# Substitutions in a minibinder against a bacterial TGS domain-containing protein

The target was a bacterial TGS domain-containing protein.

Target sequence: MIKAIYSLLNLETFITAGEMEVKAWTYRKGWKAPQCAGVIHTDFEKGFIRAEVIKYEDYIKYGSEAAVREAGKLGVEGKEYVVQDGDIMHFRFNV

Starting binder sequence: DHERREIERVLSRAARRLERMPRVRGSRRGRRLIRATRSLASAIARGASAEELIGAAREVLRRAERAKGVDTVVNISLAYYAFRLIRLAQ

Modelled complex:
């Protein structure tokens, strides 16, 4: 019980958004970008190059990825980036 | 239950936004997303059981994740809040 409740409190959400689909992913609080890429596919952690990150509020405010980029709010983050709840992520990786 | 009321307000607002978009309103995928969104908002407002809320939230999530050609901002918002409600209801 206590352990299960504690585990649920440490679960957070990142989002991937593309032309074909929007997807919400569960990750553990404190995880870094390569670990979160690995949630999508196990090969993506090892092949991680970088993450493009948009804050949830910025995406809602500006209305599109293009508008966020034009406003200078699209972040480019490396392997040490700690993913935050609600982050909209685009991972670049070697396959 | 302040958080559930906030989610209900977000869902209702999202449904109204989708309903005002002719491309969404005129497509089967868009209408199904609107209906799922409205259904979840109603379930929250009625104080439905956790089981009913989880089921309705999963329907919203499924529809929002696969709704090609629907407003991406709305889909992001719906996916995030539906997923969050599932966690809260468990």
């Amino acid at each position: 019980m206590i352990k299960a409740i504690y585990s649920l409190l440490n679960l957070e959400t990142f989002i991937t958004a593309g032309e074909m689909e929007v997807k919400a992913w569960t990750y553990r609080k404190g995880w870094k970008a390569p670990q979160c890429a690995g949630v999508i596919h196990t090969d993506f952690e090892k092949g991680f190059i970088r993450a493009e990150v948009i804050k949830y509020e910025d995406y809602i405010k500006y209305g599109s990825e293009a508008a966020v980029r034009e406003a200078g709010k699209l972040g480019v983050e490396g392997k040490e980036y700690v993913v935050q709840d609600g982050d909209i992520m685009h991972f670049r990786f070697n396959v | 239950d302040h958080e559930r009321r906030e989610i209900e307000r977000v869902l209702s607002r999202a449904a109204r936004r989708l309903e005002r978009m002719p491309r969404v309103r005129g497509s089967r995928r868009g209408r199904r997303l609107i209906r799922a969104t409205r259904s979840l908002a109603s379930a929250i407002a009625r104080g439905a059981s956790a089981e009913e809320l989880i089921g309705a939230a999963r329907e919203v999530l499924r529809r929002a994740e696969r709704a090609k050609g629907v407003d991406t901002v709305v889909n992001i918002s719906l996916a995030y809040y539906a997923f969050r409600l599932i966690r809260l209801a468990q």

All structures were computed rather than measured, and every verdict on binding is a prediction from a modelled interface score.

## Serine 77 to glutamate

Binder Ser77, in helix 5, hydrogen-bonded to target Tyr56 before its substitution by glutamate. The modelled interface improved greatly, and this mutant became the current lead. Glu77 only grazed Tyr56, while binder Tyr80 and Phe83 gained packing against target Asp85 and Trp25, respectively, and binder Asn75 loosened from target Val22. Glutamate's own contact did not explain the gain.

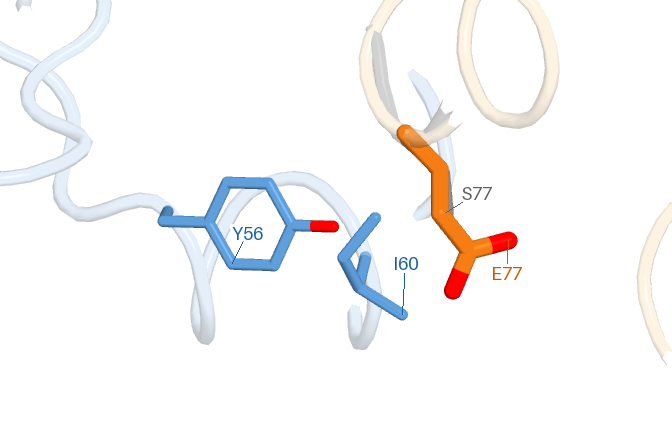
Serine 77 to glutamate near target Tyr56 and Ile60, with the old side chain gray, the new one orange and target residues blue. In every panel, a dashed line is a polar contact in that particular model; some don't hold up in repeat predictions, and the text doesn't count them.

## Glutamate 65 to tyrosine and isoleucine 76 to methionine

Binder Glu65, in helix 4, packed against target Val22 and Lys23 and shared a backbone hydrogen bond with Val22. Binder Ile76, in helix 5, nestled among target Ile15, Ala17, Val22, Tyr56, Tyr59 and Ile88. With tyrosine and methionine in their places, the modelled interaction became much weaker. The binder could not be placed reliably, leaving the cause unresolved.

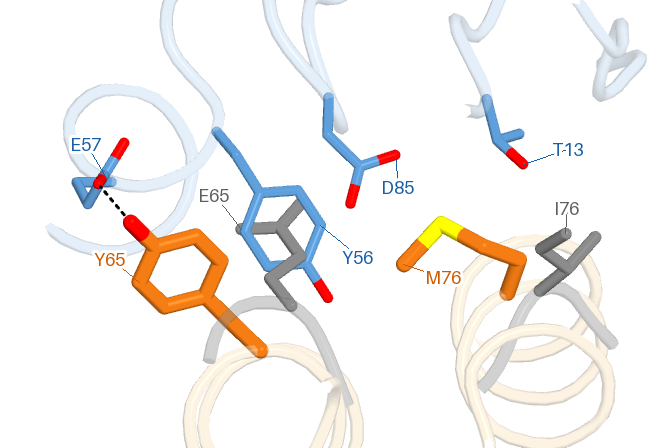
Isoleucine 76 to methionine and glutamate 65 to tyrosine, with target Thr13, Tyr56, Glu57 and Asp85 and the old binder overlaid on the new pose.

## Glutamate 65 to lysine and tyrosine 80 to leucine

Lysine replaced binder Glu65, beside target Val22 and Lys23. Leucine replaced helix 5's Tyr80, which hydrogen-bonded to target Asp85 and also lay against Thr13, Ile15, Tyr56 and Gly86. This mutant was far inferior by the score. The binder shifted, Lys65 found no stable partner, and Leu80 packed only against Tyr56, plausibly because it lacked tyrosine's reach and hydroxyl.

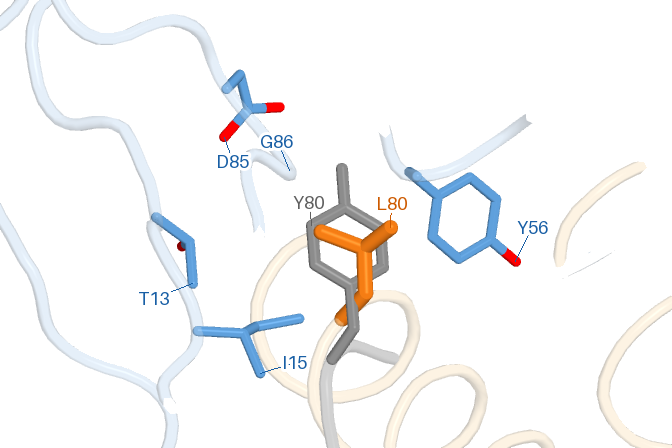
Tyrosine 80 to leucine among target Thr13, Ile15, Tyr56, Asp85 and Gly86.

## Glutamate 65 to phenylalanine and valine 73 to tyrosine

Aromatic residues replaced binder Glu65, which contacted target Val22 and Lys23, and helix 5's Val73, which rested on target Tyr59, Ile60 and Gly63. The modelled interface deteriorated sharply. No dependable binding geometry emerged; either ring may have been too bulky.

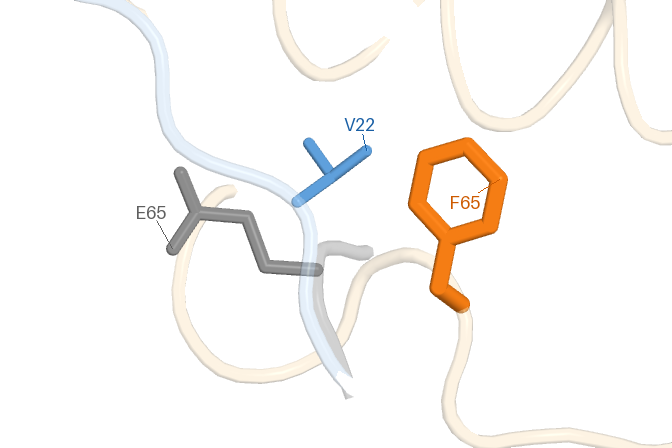
Glutamate 65 to phenylalanine near target Val22, with the old binder overlaid on the new pose.

## Asparagine 75 to glutamine

Binder Asn75, in helix 5, brushed target Val22 and was lengthened to glutamine. By the score, little changed, and the current lead was kept. Gln75 packed against Val22, presumably through its extra methylene, without evident benefit.

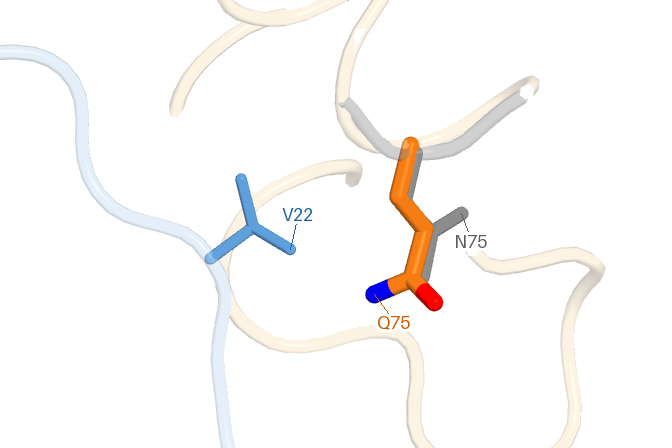
Asparagine 75 to glutamine beside target Val22.

## Alanine 64 to isoleucine

Isoleucine replaced binder Ala64, a helix 4 residue in marginal contact with target Val22. The modelled interaction got weaker. Binder Ile64 and Asn75 both packed against Val22, but Glu65 lost its packing and backbone hydrogen bond there, suggesting that the branched side chain crowded its neighbour.

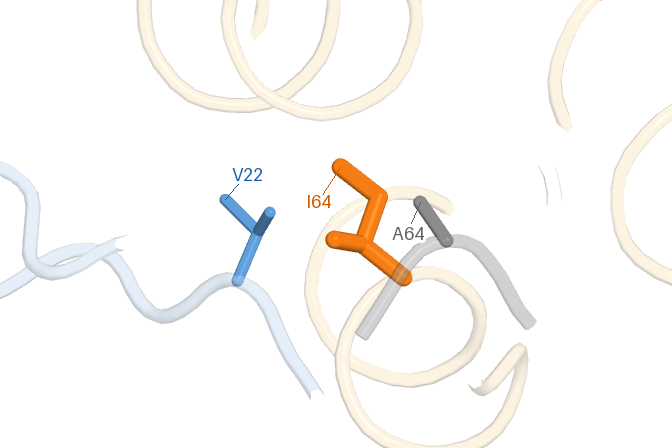
Alanine 64 to isoleucine beside target Val22.

## Tyrosine 80 to lysine and arginine 87 to glycine

This mutant altered two helix 5 residues: Tyr80, hydrogen-bonded to target Asp85, and Arg87, hydrogen-bonded to target Thr13. A large deterioration of the modelled interface followed. Lys80 retained packing with target Ile15, Tyr56 and Gly86 but lost Thr13 and Asp85, Gly87 made no lasting contact, and binder Glu65 lost its packing. Missing hydrogen bonds and glycine's poor helix propensity could both have contributed.

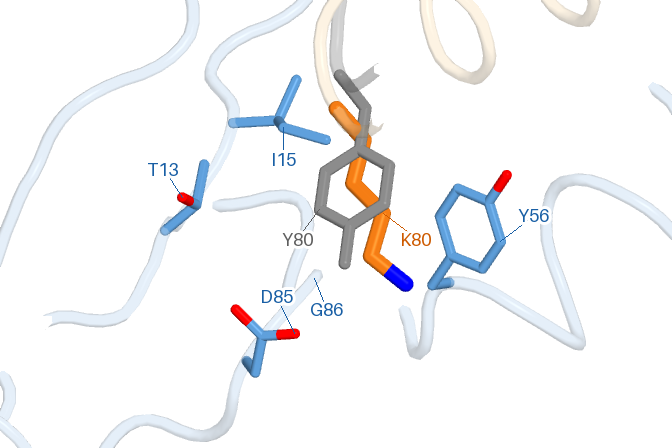
Tyrosine 80 to lysine among target Thr13, Ile15, Tyr56, Asp85 and Gly86.

## Glutamate 65 to threonine and tyrosine 80 to asparagine

Shorter polar residues replaced binder Glu65, on target Val22 and Lys23, and binder Tyr80, on the target patch around Asp85. The score rated this mutant far inferior. Its placement was uncertain, perhaps because two anchoring sites had been trimmed at once.

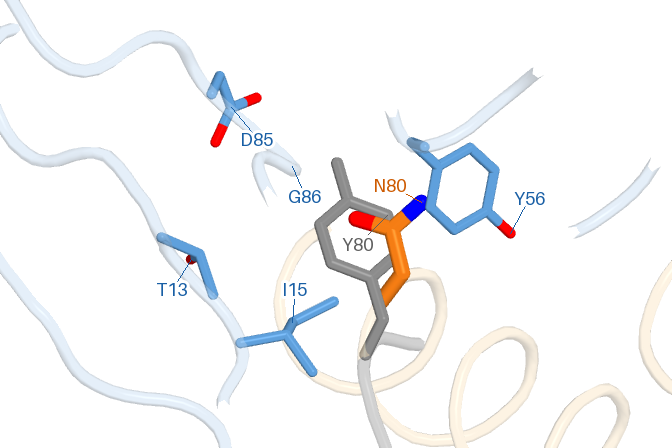
Tyrosine 80 to asparagine with target Thr13, Ile15, Tyr56, Asp85 and Gly86.

## Arginine 66 to methionine and isoleucine 76 to asparagine

Binder Arg66, in helix 4, skimmed target Met20, whereas binder Ile76 filled the hydrophobic patch around target Ile15 and Tyr59. Substituting methionine and asparagine made the modelled interaction much weaker. No reliable pose was found. A polar amide would probably suit that patch poorly, although its effect was not isolated.

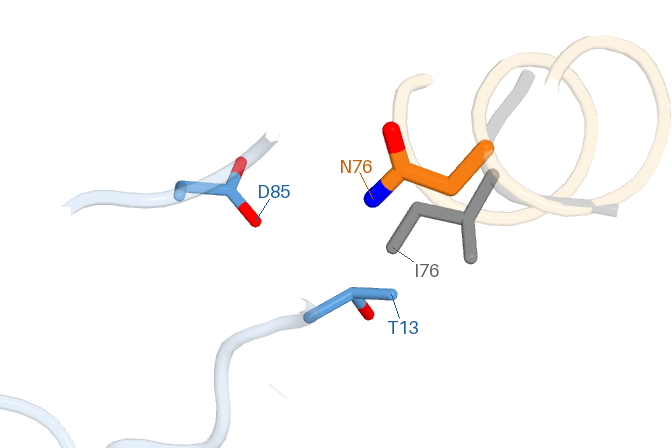
Isoleucine 76 to asparagine with target Thr13 and Asp85, the old binder overlaid on the new pose.

## Lysine 68 to methionine and arginine 87 to leucine

Binder Lys68, in a loop, lay against target Met20, and binder Arg87 hydrogen-bonded to target Thr13. With both made hydrophobic, the modelled interface deteriorated. Met68 had no persistent contact, Leu87 only brushed target Thr13 and Thr26, and binder Glu65 approached the like-charged target Glu21. Any of these changes could have mattered.

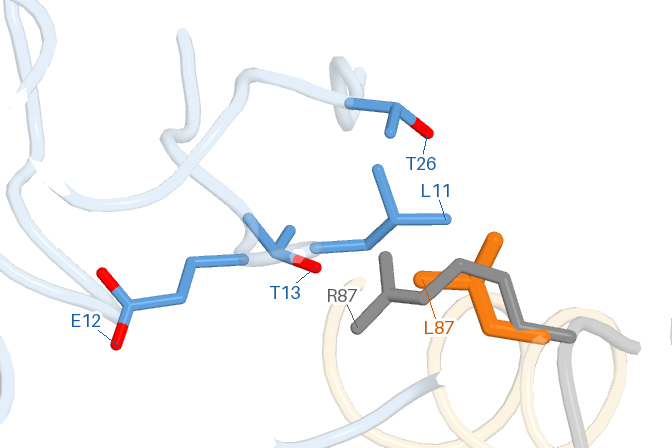
Arginine 87 to leucine near target Leu11, Glu12, Thr13 and Thr26.

## Arginine 25 to serine and phenylalanine 83 to histidine

Binder Arg25, in helix 2, had no regular target partner, while helix 5's Phe83 covered target Thr13, Ala24, Trp25 and Thr26. The mutant bearing serine and histidine was far superior by the score and became the current lead. Ser25 remained unengaged. His83 gave up Trp25 but kept the other packing and hydrogen-bonded to both threonines, whose hydroxyls likely suited a polar ring. This mutant alone could not apportion the gain.

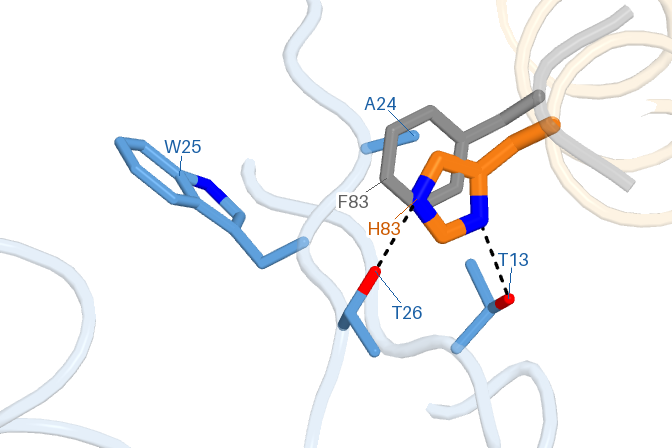
Phenylalanine 83 to histidine with target Thr13, Ala24, Trp25 and Thr26.

## Lysine 68 to methionine and arginine 87 to methionine

Binder Lys68 still touched target Met20, and binder Arg87 now packed against target Leu11 and Glu12, hydrogen-bonding to Thr13 and the Leu11 backbone. Methionine at both positions left the modelled interaction about as strong, and neither was retained. Met68 kept the Met20 contact, Met87 made only glancing contacts, and binder His83 lost its bond to Thr13. The contacts did not explain why these losses were tolerated.

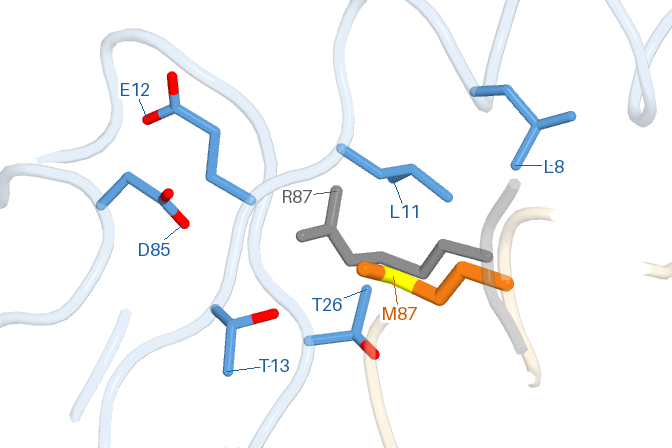
Arginine 87 to methionine near target Leu8, Leu11, Glu12, Thr13, Thr26 and Asp85.

## Aspartate 71 to glutamate and asparagine 75 to glutamine

Binder Asp71, in a loop, had no consistent target contact, and binder Asn75 grazed target Val22. Lengthening each by a methylene improved the modelled interface, and both substitutions were carried forward. Glu71 stayed unengaged and Gln75 packed against Val22; binder Tyr80 regained packing with target Ile15, while binder Thr72 loosened from target Tyr59. Gln75 alone had been neutral earlier, so the gain may have depended on Glu71, the pairing or the changed background.

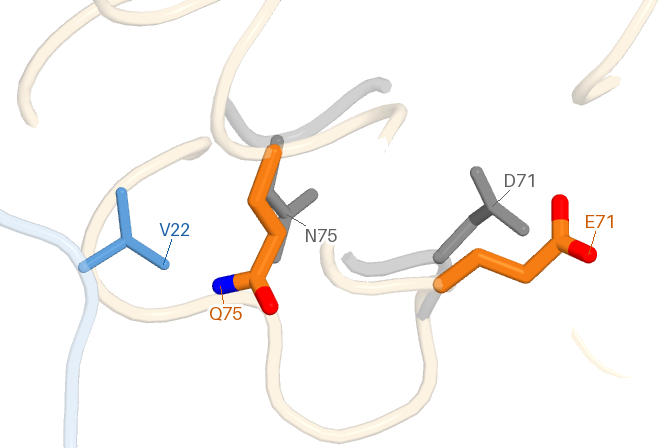
Asparagine 75 to glutamine and aspartate 71 to glutamate, with target Val22.

## Serine 12 to arginine and threonine 72 to isoleucine

Arginine replaced binder Ser12, which lacked a target partner in helix 1, and isoleucine replaced helix 5's Thr72, which skirted target Ala17, Val22 and Tyr59. The mutant was comparable by the score and was not adopted. Contacts were unchanged, suggesting that both positions were peripheral.

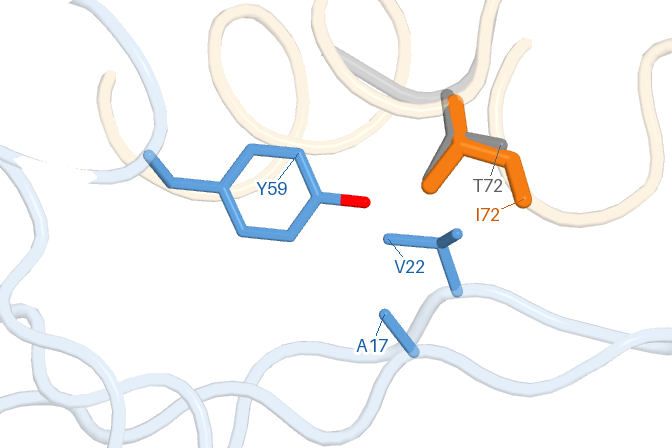
Threonine 72 to isoleucine near target Ala17, Val22 and Tyr59.

## Arginine 87 to glutamate

Binder Arg87 contacted target Leu11, Glu12 and Thr13 and now formed a salt bridge with target Asp85. Reversing its charge left the modelled interface about level, so arginine stayed. Glu87 hydrogen-bonded to target Thr13 and Thr26, possibly offsetting the loss of the salt bridge and of binder His83's bond to Thr13.

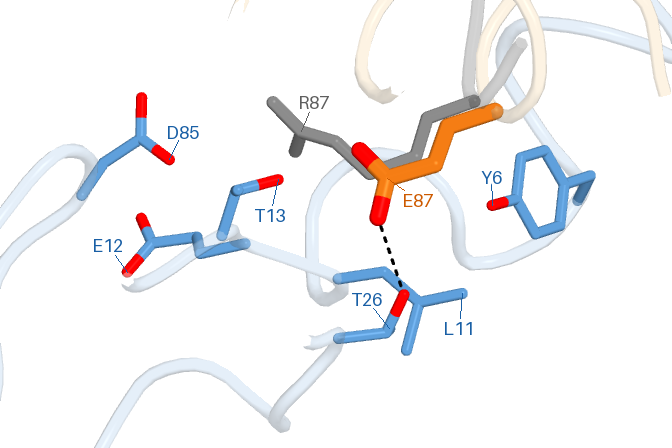
Arginine 87 to glutamate near target Tyr6, Leu11, Glu12, Thr13, Thr26 and Asp85.

## Valine 73 to isoleucine

Binder Val73, resting on target Tyr59, Ile60 and Gly63, was enlarged to isoleucine. The modelled interaction held steady, and valine was kept. Ile73 met the same residues, so its extra carbon apparently added little.

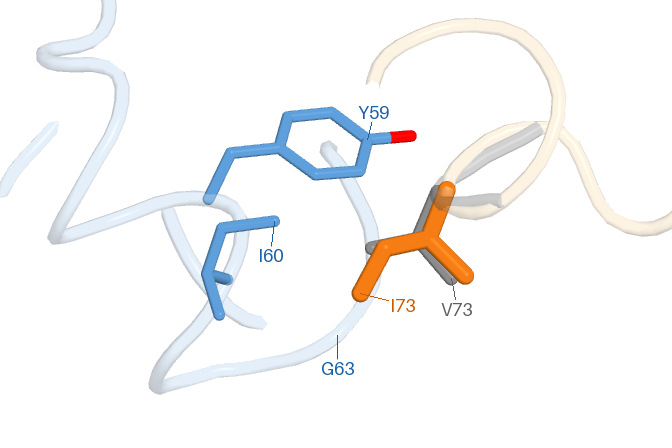
Valine 73 to isoleucine with target Tyr59, Ile60 and Gly63.

## Histidine 83 to phenylalanine

Binder His83, which touched target Ala24 and hydrogen-bonded to Thr13 and Thr26, was returned to phenylalanine. This mutant was inferior by the score. Phe83 recovered packing with target Trp25 but lost both hydrogen bonds. Because binder Ser25 remained, the comparison isolated an advantage for histidine, probably arising from those bonds.

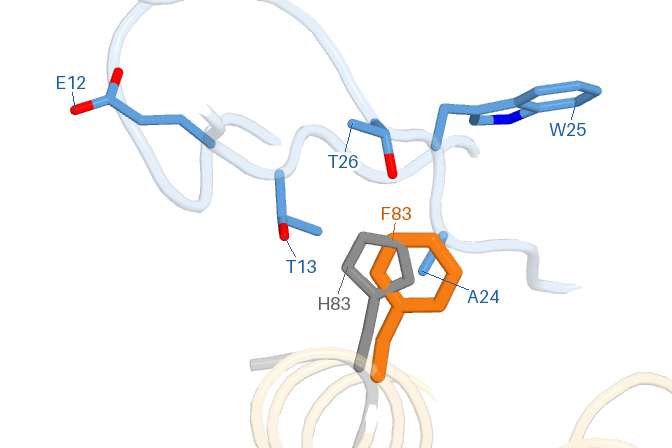
Histidine 83 to phenylalanine with target Glu12, Thr13, Ala24, Trp25 and Thr26.

## The final design and the target's preferences

The best design carried Ser25, Glu71, Gln75, Glu77 and His83. It was far superior to the starting binder by the score, and its interface was predicted with confidence.

Final binder sequence: DHERREIERVLSRAARRLERMPRVSGSRRGRRLIRATRSLASAIARGASAEELIGAAREVLRRAERAKGVETVVQIELAYYAHRLIRLAQ

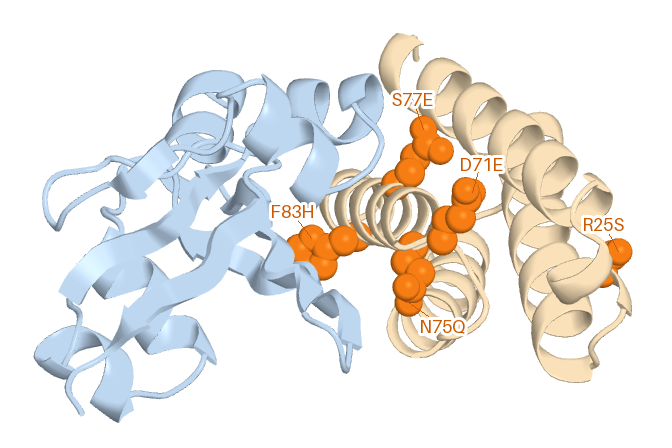
The final complex, with the target pale blue, the binder pale orange and side chains differing from the start as orange spheres.

The predictions favored an interface carried mainly by binder helix 5. Aliphatic Ile76 occupied the hydrophobic patch around target Ile15, Val22 and Tyr59, with valine or isoleucine nearby at position 73. Rings able to hydrogen-bond suited the more polar surface: Tyr80 for target Asp85, and His83 for target Thr13 and Thr26. In helix 4, Glu65 held target Val22, Lys23 and the Ala24 backbone. Glutamate was strongly preferred to serine at binder position 77 despite scant contact, while position 87 accepted arginine, glutamate or methionine once His83 was present.

The predictions disfavored isoleucine at binder position 64 and every mutant that replaced Glu65, Ile76 or Tyr80. Those three were only ever changed in double mutants, so their individual importance remained an inference.